Designing a nanobody against a snake caspase recruitment domain protein

The target is caspase recruitment domain-containing protein 17, isoform X1, from Colubridae, possibly a single domain of it: MADKKLGEVRTEFIKRVNKTIIKQLLDELLCVGIMSDEEVEEVNVTDKTQDQARILIDNVRKKGPEASRRFIVFLLDRNAFLAEQLDLQAFTAVMLNLLGSACQKFRKSLT

The starting binder is a nanobody: QVQLVESGGGLVQPGRSLRLSCAASGYDLSLRDVAWYRQAPGKQRELVASISPDGETQYADSVKGRFTISRDNGKNTVYLQMNSLKPEDTAVYYCNVAVLPYWGQGTQVTVSS

The site is mostly helical, taking in target Gln24 and Glu28, the stretch from Val73 to Gly100, and Arg107. Nothing here was measured: all structures and binding effects are computed predictions. Numbering is sequential along each chain, without an antibody scheme. Every swap is made in the binder, and each variant is built on and compared with the reference, the best design so far. The first reference is the starting nanobody, which the modelling cannot place reliably on the target.

1. Is Pro53Ile/Tyr59Trp/Pro101Ile deleterious to binding? Yes, it is predicted to be. Positions 53 and 59 lie in CDR2 and 101 in CDR3. Neither design settles into a dependable pose, so contacts cannot explain why these larger hydrophobic side chains fare worse.

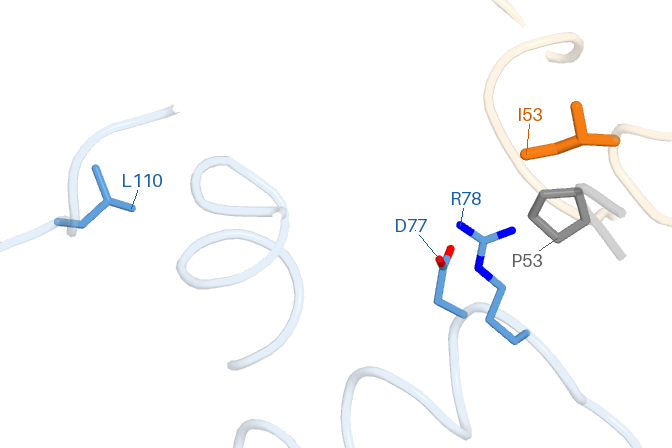
Pro53Ile with target Asp77, Arg78 and Leu110; in the close-ups, old side chains are gray, new ones orange and target residues blue. Only one of the repeated predictions is pictured each time, with dashes for its possible hydrogen bonds; the discussion ignores those that don't recur across predictions.

2. If Pro53Arg/Tyr59Leu/Pro101Gly were made, would binding suffer? No, predicted binding improves greatly, and this becomes the reference. A well-defined pose appears, with binder Arg53 forming a salt bridge to target Asp77 and resting against target Arg78 despite their like charges. Binder Leu59 grazes target Phe81, while Gly101 makes no lasting contact. The salt bridge is a plausible anchor, though this variant cannot separate the three swaps.

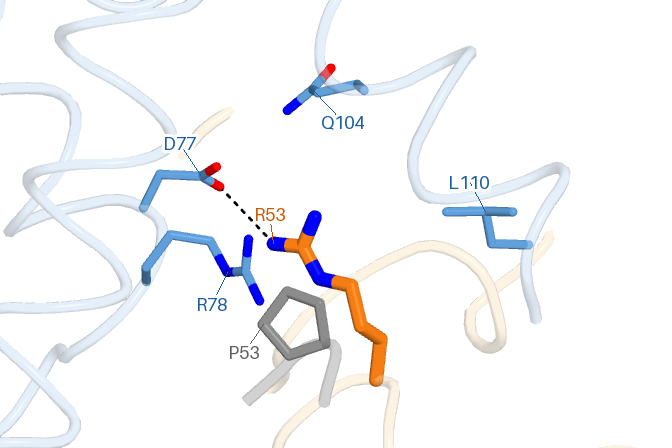
Pro53Arg with target Asp77, Arg78, Gln104 and Leu110.

3. Does Ser50Ala/Leu59Lys/Val99Gly make a better or a worse binder? A far worse one, by prediction. In the reference, CDR2 residues Ser50 and, lightly, Leu59 meet target Phe81, and Val99 in CDR3 lies against target Asp77. The variant has no reliable pose. Lost packing, a new charge near an aromatic ring or a more flexible loop could each contribute.

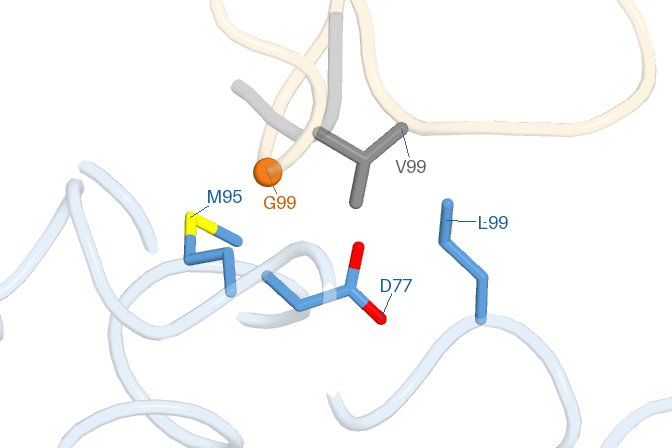
Val99Gly, laid onto the reference pose, with target Asp77, Met95 and Leu99.

4. What does Arg53Gln do to binding? It sharply weakens predicted binding. Glutamine is polar but uncharged, so it cannot keep the salt bridge to target Asp77, and the pose becomes uncertain. This single swap shows that binder Arg53 matters, probably for its charge and reach.

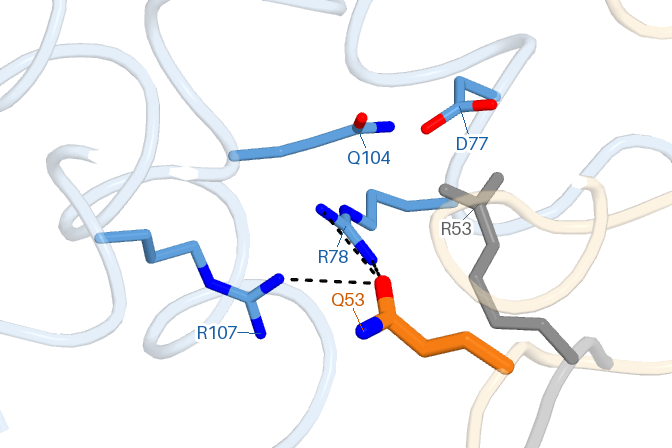
Arg53Gln with target Asp77, Arg78, Gln104 and Arg107.

5. Is Arg32Ser/Arg53Ser/Val99Ala deleterious? Yes, severely so in the prediction. Binder Arg32, in CDR1, and Arg53 both form salt bridges with target Asp77, which Val99 also touches. The variant cannot be placed with confidence. Losing both charges is a likely cause, and the effect of Val99Ala cannot be read separately.

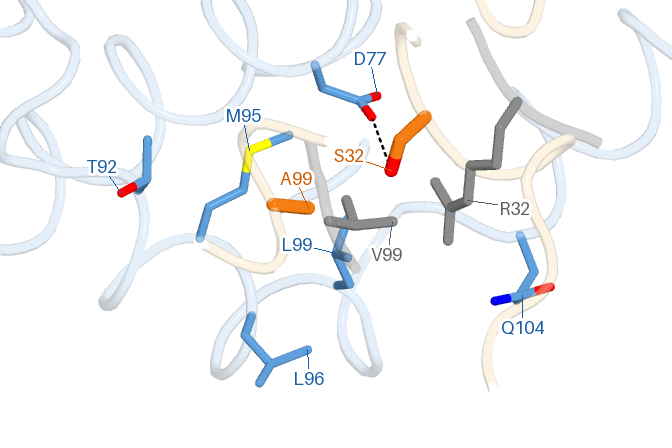
Val99Ala and Arg32Ser with target Asp77, Leu96 and Leu99 among the residues drawn.

6. If Arg53Tyr/Gln58Ile/Leu59Phe were made, would binding suffer? Yes, it is expected to suffer badly. The binder gives up the Arg53 salt bridge and alters two CDR2 residues that touch target Phe81, and no clear pose remains. The result fits a need for Arg53, leaving the other two swaps unresolved.

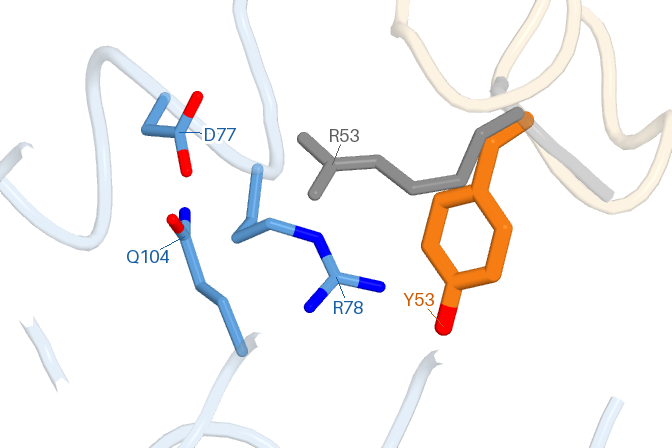
Arg53Tyr, laid onto the reference pose, with target Asp77, Arg78 and Gln104.

7. Does Asp33Leu make a better or a worse binder? A better predicted binder, and the new reference. In CDR1, Asp33 only brushes target Asp77 and Arg78. Leu33 nestles against target Asp77, Arg78, Asn79 and Ala80, and its backbone hydrogen-bonds to Asp77. Replacing an acid beside another acid with a hydrophobic side chain probably permits this closer fit.

The pose shifts too. Binder Arg53 gains a salt bridge to target Glu28, and Val99 reaches target Leu76. Framework Tyr37 replaces the Leu47 backbone as the hydrogen-bond partner of target Glu84, while binder Ser50 leaves target Phe81.

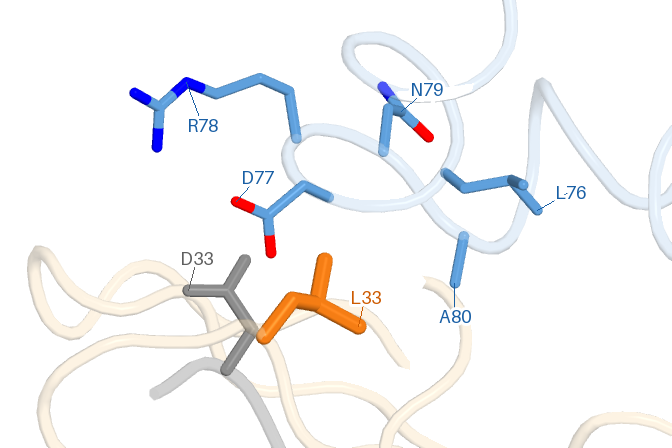
Asp33Leu with target Leu76, Asp77, Arg78, Asn79 and Ala80.

8. What does Glu56Asp do to binding? Nothing notable; predicted binding holds steady, and the reference stands. Either acid at this CDR2 position just skims target Gln24, so shortening the side chain has little to disturb.

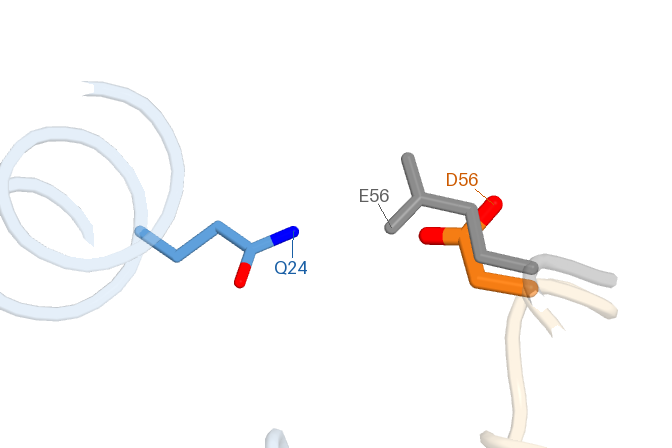
Glu56Asp with target Gln24.

9. Is Ala98His deleterious? No, it is predicted to be about neutral and is not carried forward. Ala98 in CDR3 lightly touches target Leu76 and Thr92. Histidine packs against target Leu76 and Ala80 and hydrogen-bonds to target Gln89 and the Leu76 backbone. However, binder Leu33 loses its backbone bond to target Asp77, which may offset the gains.

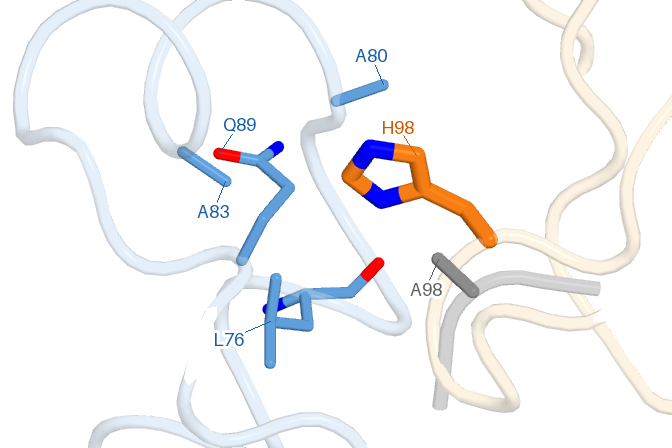
Ala98His with target Leu76, Ala80, Ala83 and Gln89.

10. If Arg32Ser were made, would binding suffer? Yes, modelled binding suffers. Short, neutral serine loses the salt bridge to target Asp77 and only grazes that residue and target Phe106. CDR3 also loosens: binder Val99 loses its backbone-to-backbone hydrogen bond with target Ala93, and binder Leu100 leaves target Leu96. Arg32 thus seems to steady more than its own contact.

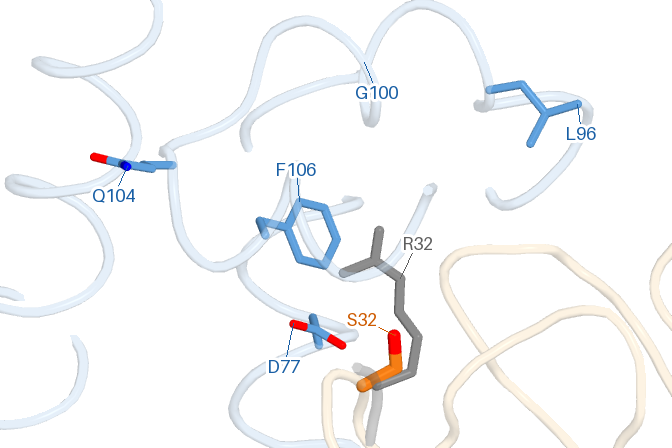
Arg32Ser with target Asp77, Leu96 and Phe106 among the residues drawn.

11. Does Val99Arg make a better or a worse binder? A much worse one, as computed. Valine contacts target Leu76, Asp77 and Leu96 and makes the backbone bond to target Ala93. Arginine gains a salt bridge to Asp77 and touches target Val73, but forfeits the Ala93 bond and both leucine contacts. Binder Tyr37 also loses its bond to target Glu84. The long side chain seems to fit poorly, even with a charge partner available.

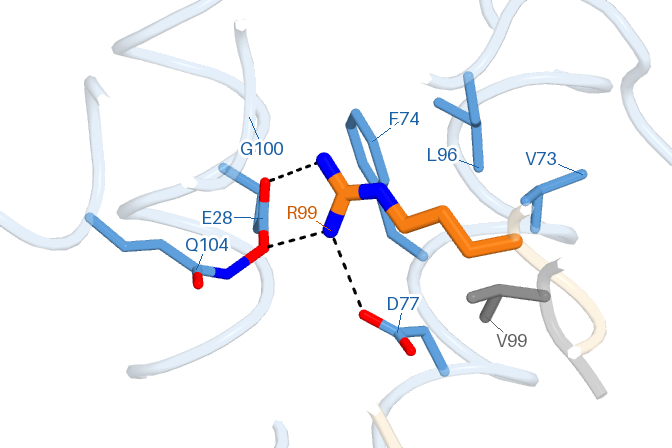
Val99Arg with target Val73, Asp77 and Leu96 among the residues drawn.

12. What does Leu33Glu do to binding? It greatly weakens predicted binding. Glutamate still touches target Asn79 and Ala80 and hydrogen-bonds to the Ala80 backbone, but loses target Asp77 and Arg78, perhaps repelled by the former. The pose shifts, undoing the binder's new contacts with target Glu28, Leu76 and Glu84 from variant 7. Binder Ser50 returns to target Phe81 and Gln58 bonds to target Asn79, without making up the loss.

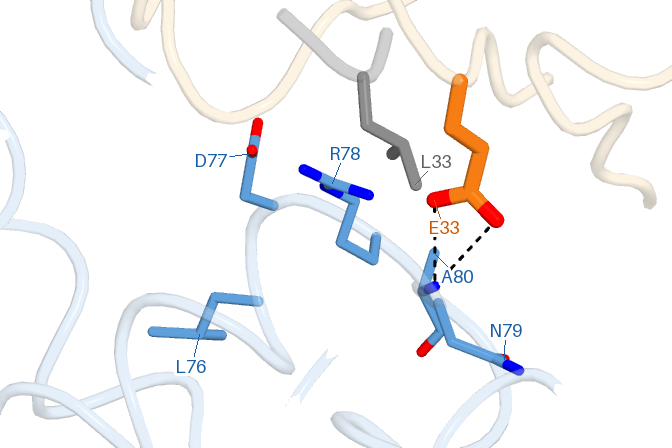
Leu33Glu with target Leu76, Asp77, Arg78, Asn79 and Ala80.

13. Is Leu33Tyr deleterious? Yes, strongly so in the prediction. Leucine's snug fit along target Asp77 to Ala80 gives way to an uncertain pose. The ring may be too bulky or rigid, so removing the charge at binder position 33 appears insufficient without the right shape.

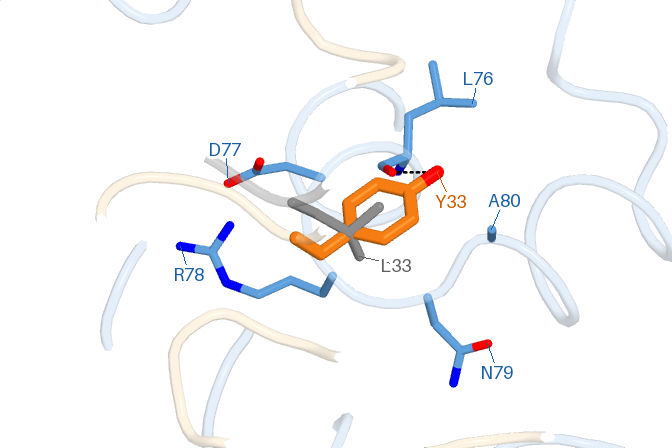
Leu33Tyr with target Leu76, Asp77, Arg78, Asn79 and Ala80.

14. If Val99Ala were made, would binding suffer? No, predicted binding actually improves, making this the reference. Alanine gives up target Leu76 and Leu96 but keeps the contact with target Asp77 and the backbone bond to target Ala93. Binder Arg32 gains a hydrogen bond to the backbone of target Leu99. The smaller side chain may let the loops settle closer, which suggests that the arginine losses drove the outcome of variant 5.

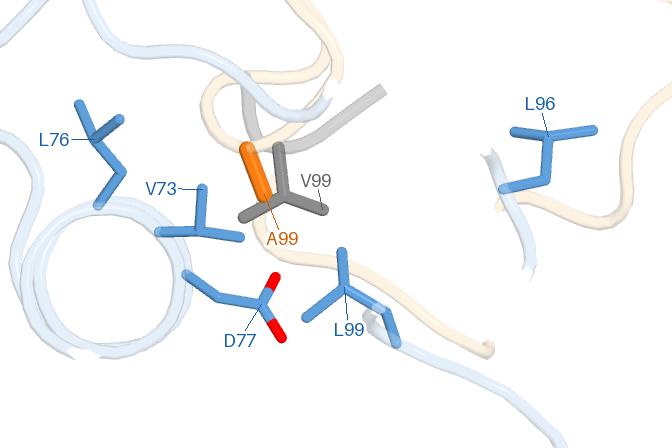
Val99Ala with target Val73, Leu76, Asp77, Leu96 and Leu99.

15. Does Ala99Ile make a better or a worse binder? A worse one, by prediction. Isoleucine touches target Val73 as well as Asp77, but the backbone bond to target Ala93 disappears. Binder Arg32 loses its hold on target Leu99, and binder Leu100 leaves target Leu96. The extra bulk probably pushes the loops out of place.

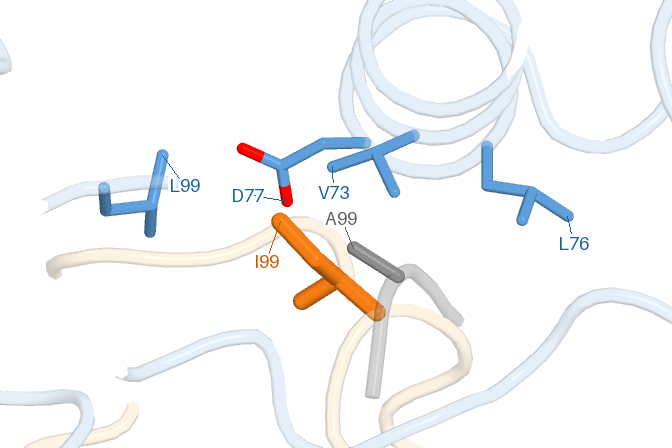
Ala99Ile with target Val73, Leu76, Asp77 and Leu99.

16. What does Arg32Tyr do to binding? It weakens predicted binding. Tyrosine still rests on target Leu99, but makes neither the hydrogen bond to its backbone nor the salt bridge to target Asp77. Taken with the serine result, this suggests that binder position 32 needs arginine's charged tip as well as its size.

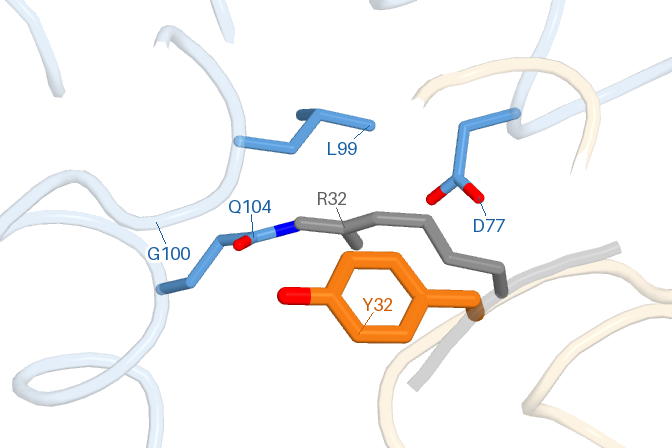
Arg32Tyr with target Asp77, Leu99, Gly100 and Gln104.

17. Is Tyr27Phe/Ala99Trp/Leu100Phe deleterious? Yes, it is predicted to be highly deleterious. The pose shifts, and binder position 27 in CDR1 trades a faint touch on target Leu96 for equally faint ones on target Ser109 to Thr111. Binder Trp99 leaves target Asp77 and Ala93, packing on target Phe106, Ser109 and Leu110 and forming a backbone bond with target Met95. Binder Phe100 also moves to Met95, away from Leu96.

Binder Ala98 gains contact with target Asp77, but Arg32 releases target Leu99 and Asp54 loses its salt bridge to target Arg78. Crowding at binder position 99 would fit the earlier results, though no one swap can be blamed.

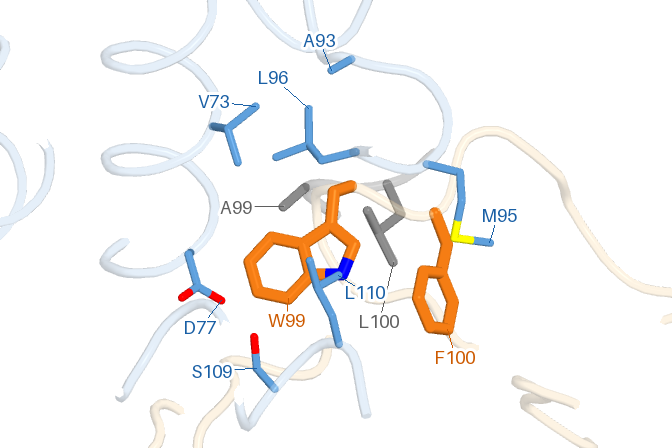
Ala99Trp and Leu100Phe with target Asp77, Ala93, Met95, Leu96 and Leu110 among the residues drawn.

The best design is variant 14, carrying Asp33Leu/Pro53Arg/Tyr59Leu/Val99Ala/Pro101Gly. It has a confidently modelled interface and is predicted to bind far better than the start: QVQLVESGGGLVQPGRSLRLSCAASGYDLSLRLVAWYRQAPGKQRELVASISRDGETQLADSVKGRFTISRDNGKNTVYLQMNSLKPEDTAVYYCNVAALGYWGQGTQVTVSS

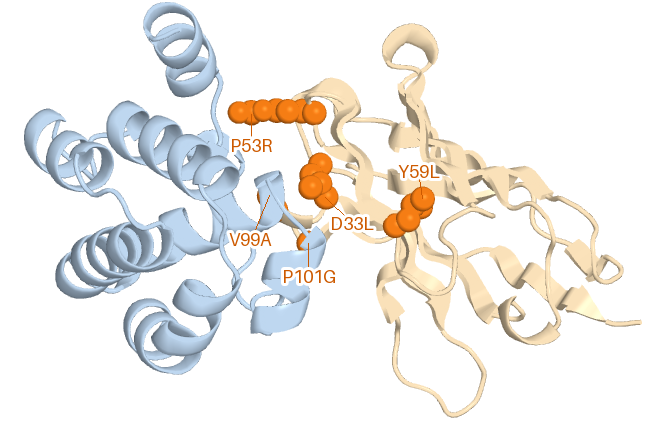
The final complex, with the target pale blue, the binder pale orange and side chains that differ from the start as orange spheres.

For this target, the predictions favor a binder organized around target Asp77. Arginines at binder positions 32 and 53 both pair with it, with Arg32 also holding target Leu99 and Arg53 reaching target Glu28. Position 33 does best with a medium-sized aliphatic side chain, leucine, and position 99 with a small one, alanine, that preserves the backbone bond to target Ala93.

Around this core, binder Asp54 pairs with target Arg78, and Tyr37 now hydrogen-bonds to target Gln89. Binder Leu47, Ser50, Gln58 and Ala60 cover target Phe81, Ala98 meets target Leu76, and Leu100 and Tyr102 cover target Leu96. Most of these supporting positions were not tested singly, though 56 tolerates aspartate and 98 histidine.

The predictions argue against neutral replacements for either arginine, an acid or tyrosine at binder position 33, and large side chains at 99. They favor new contacts only where the existing fit around target Asp77 and Ala93 survives.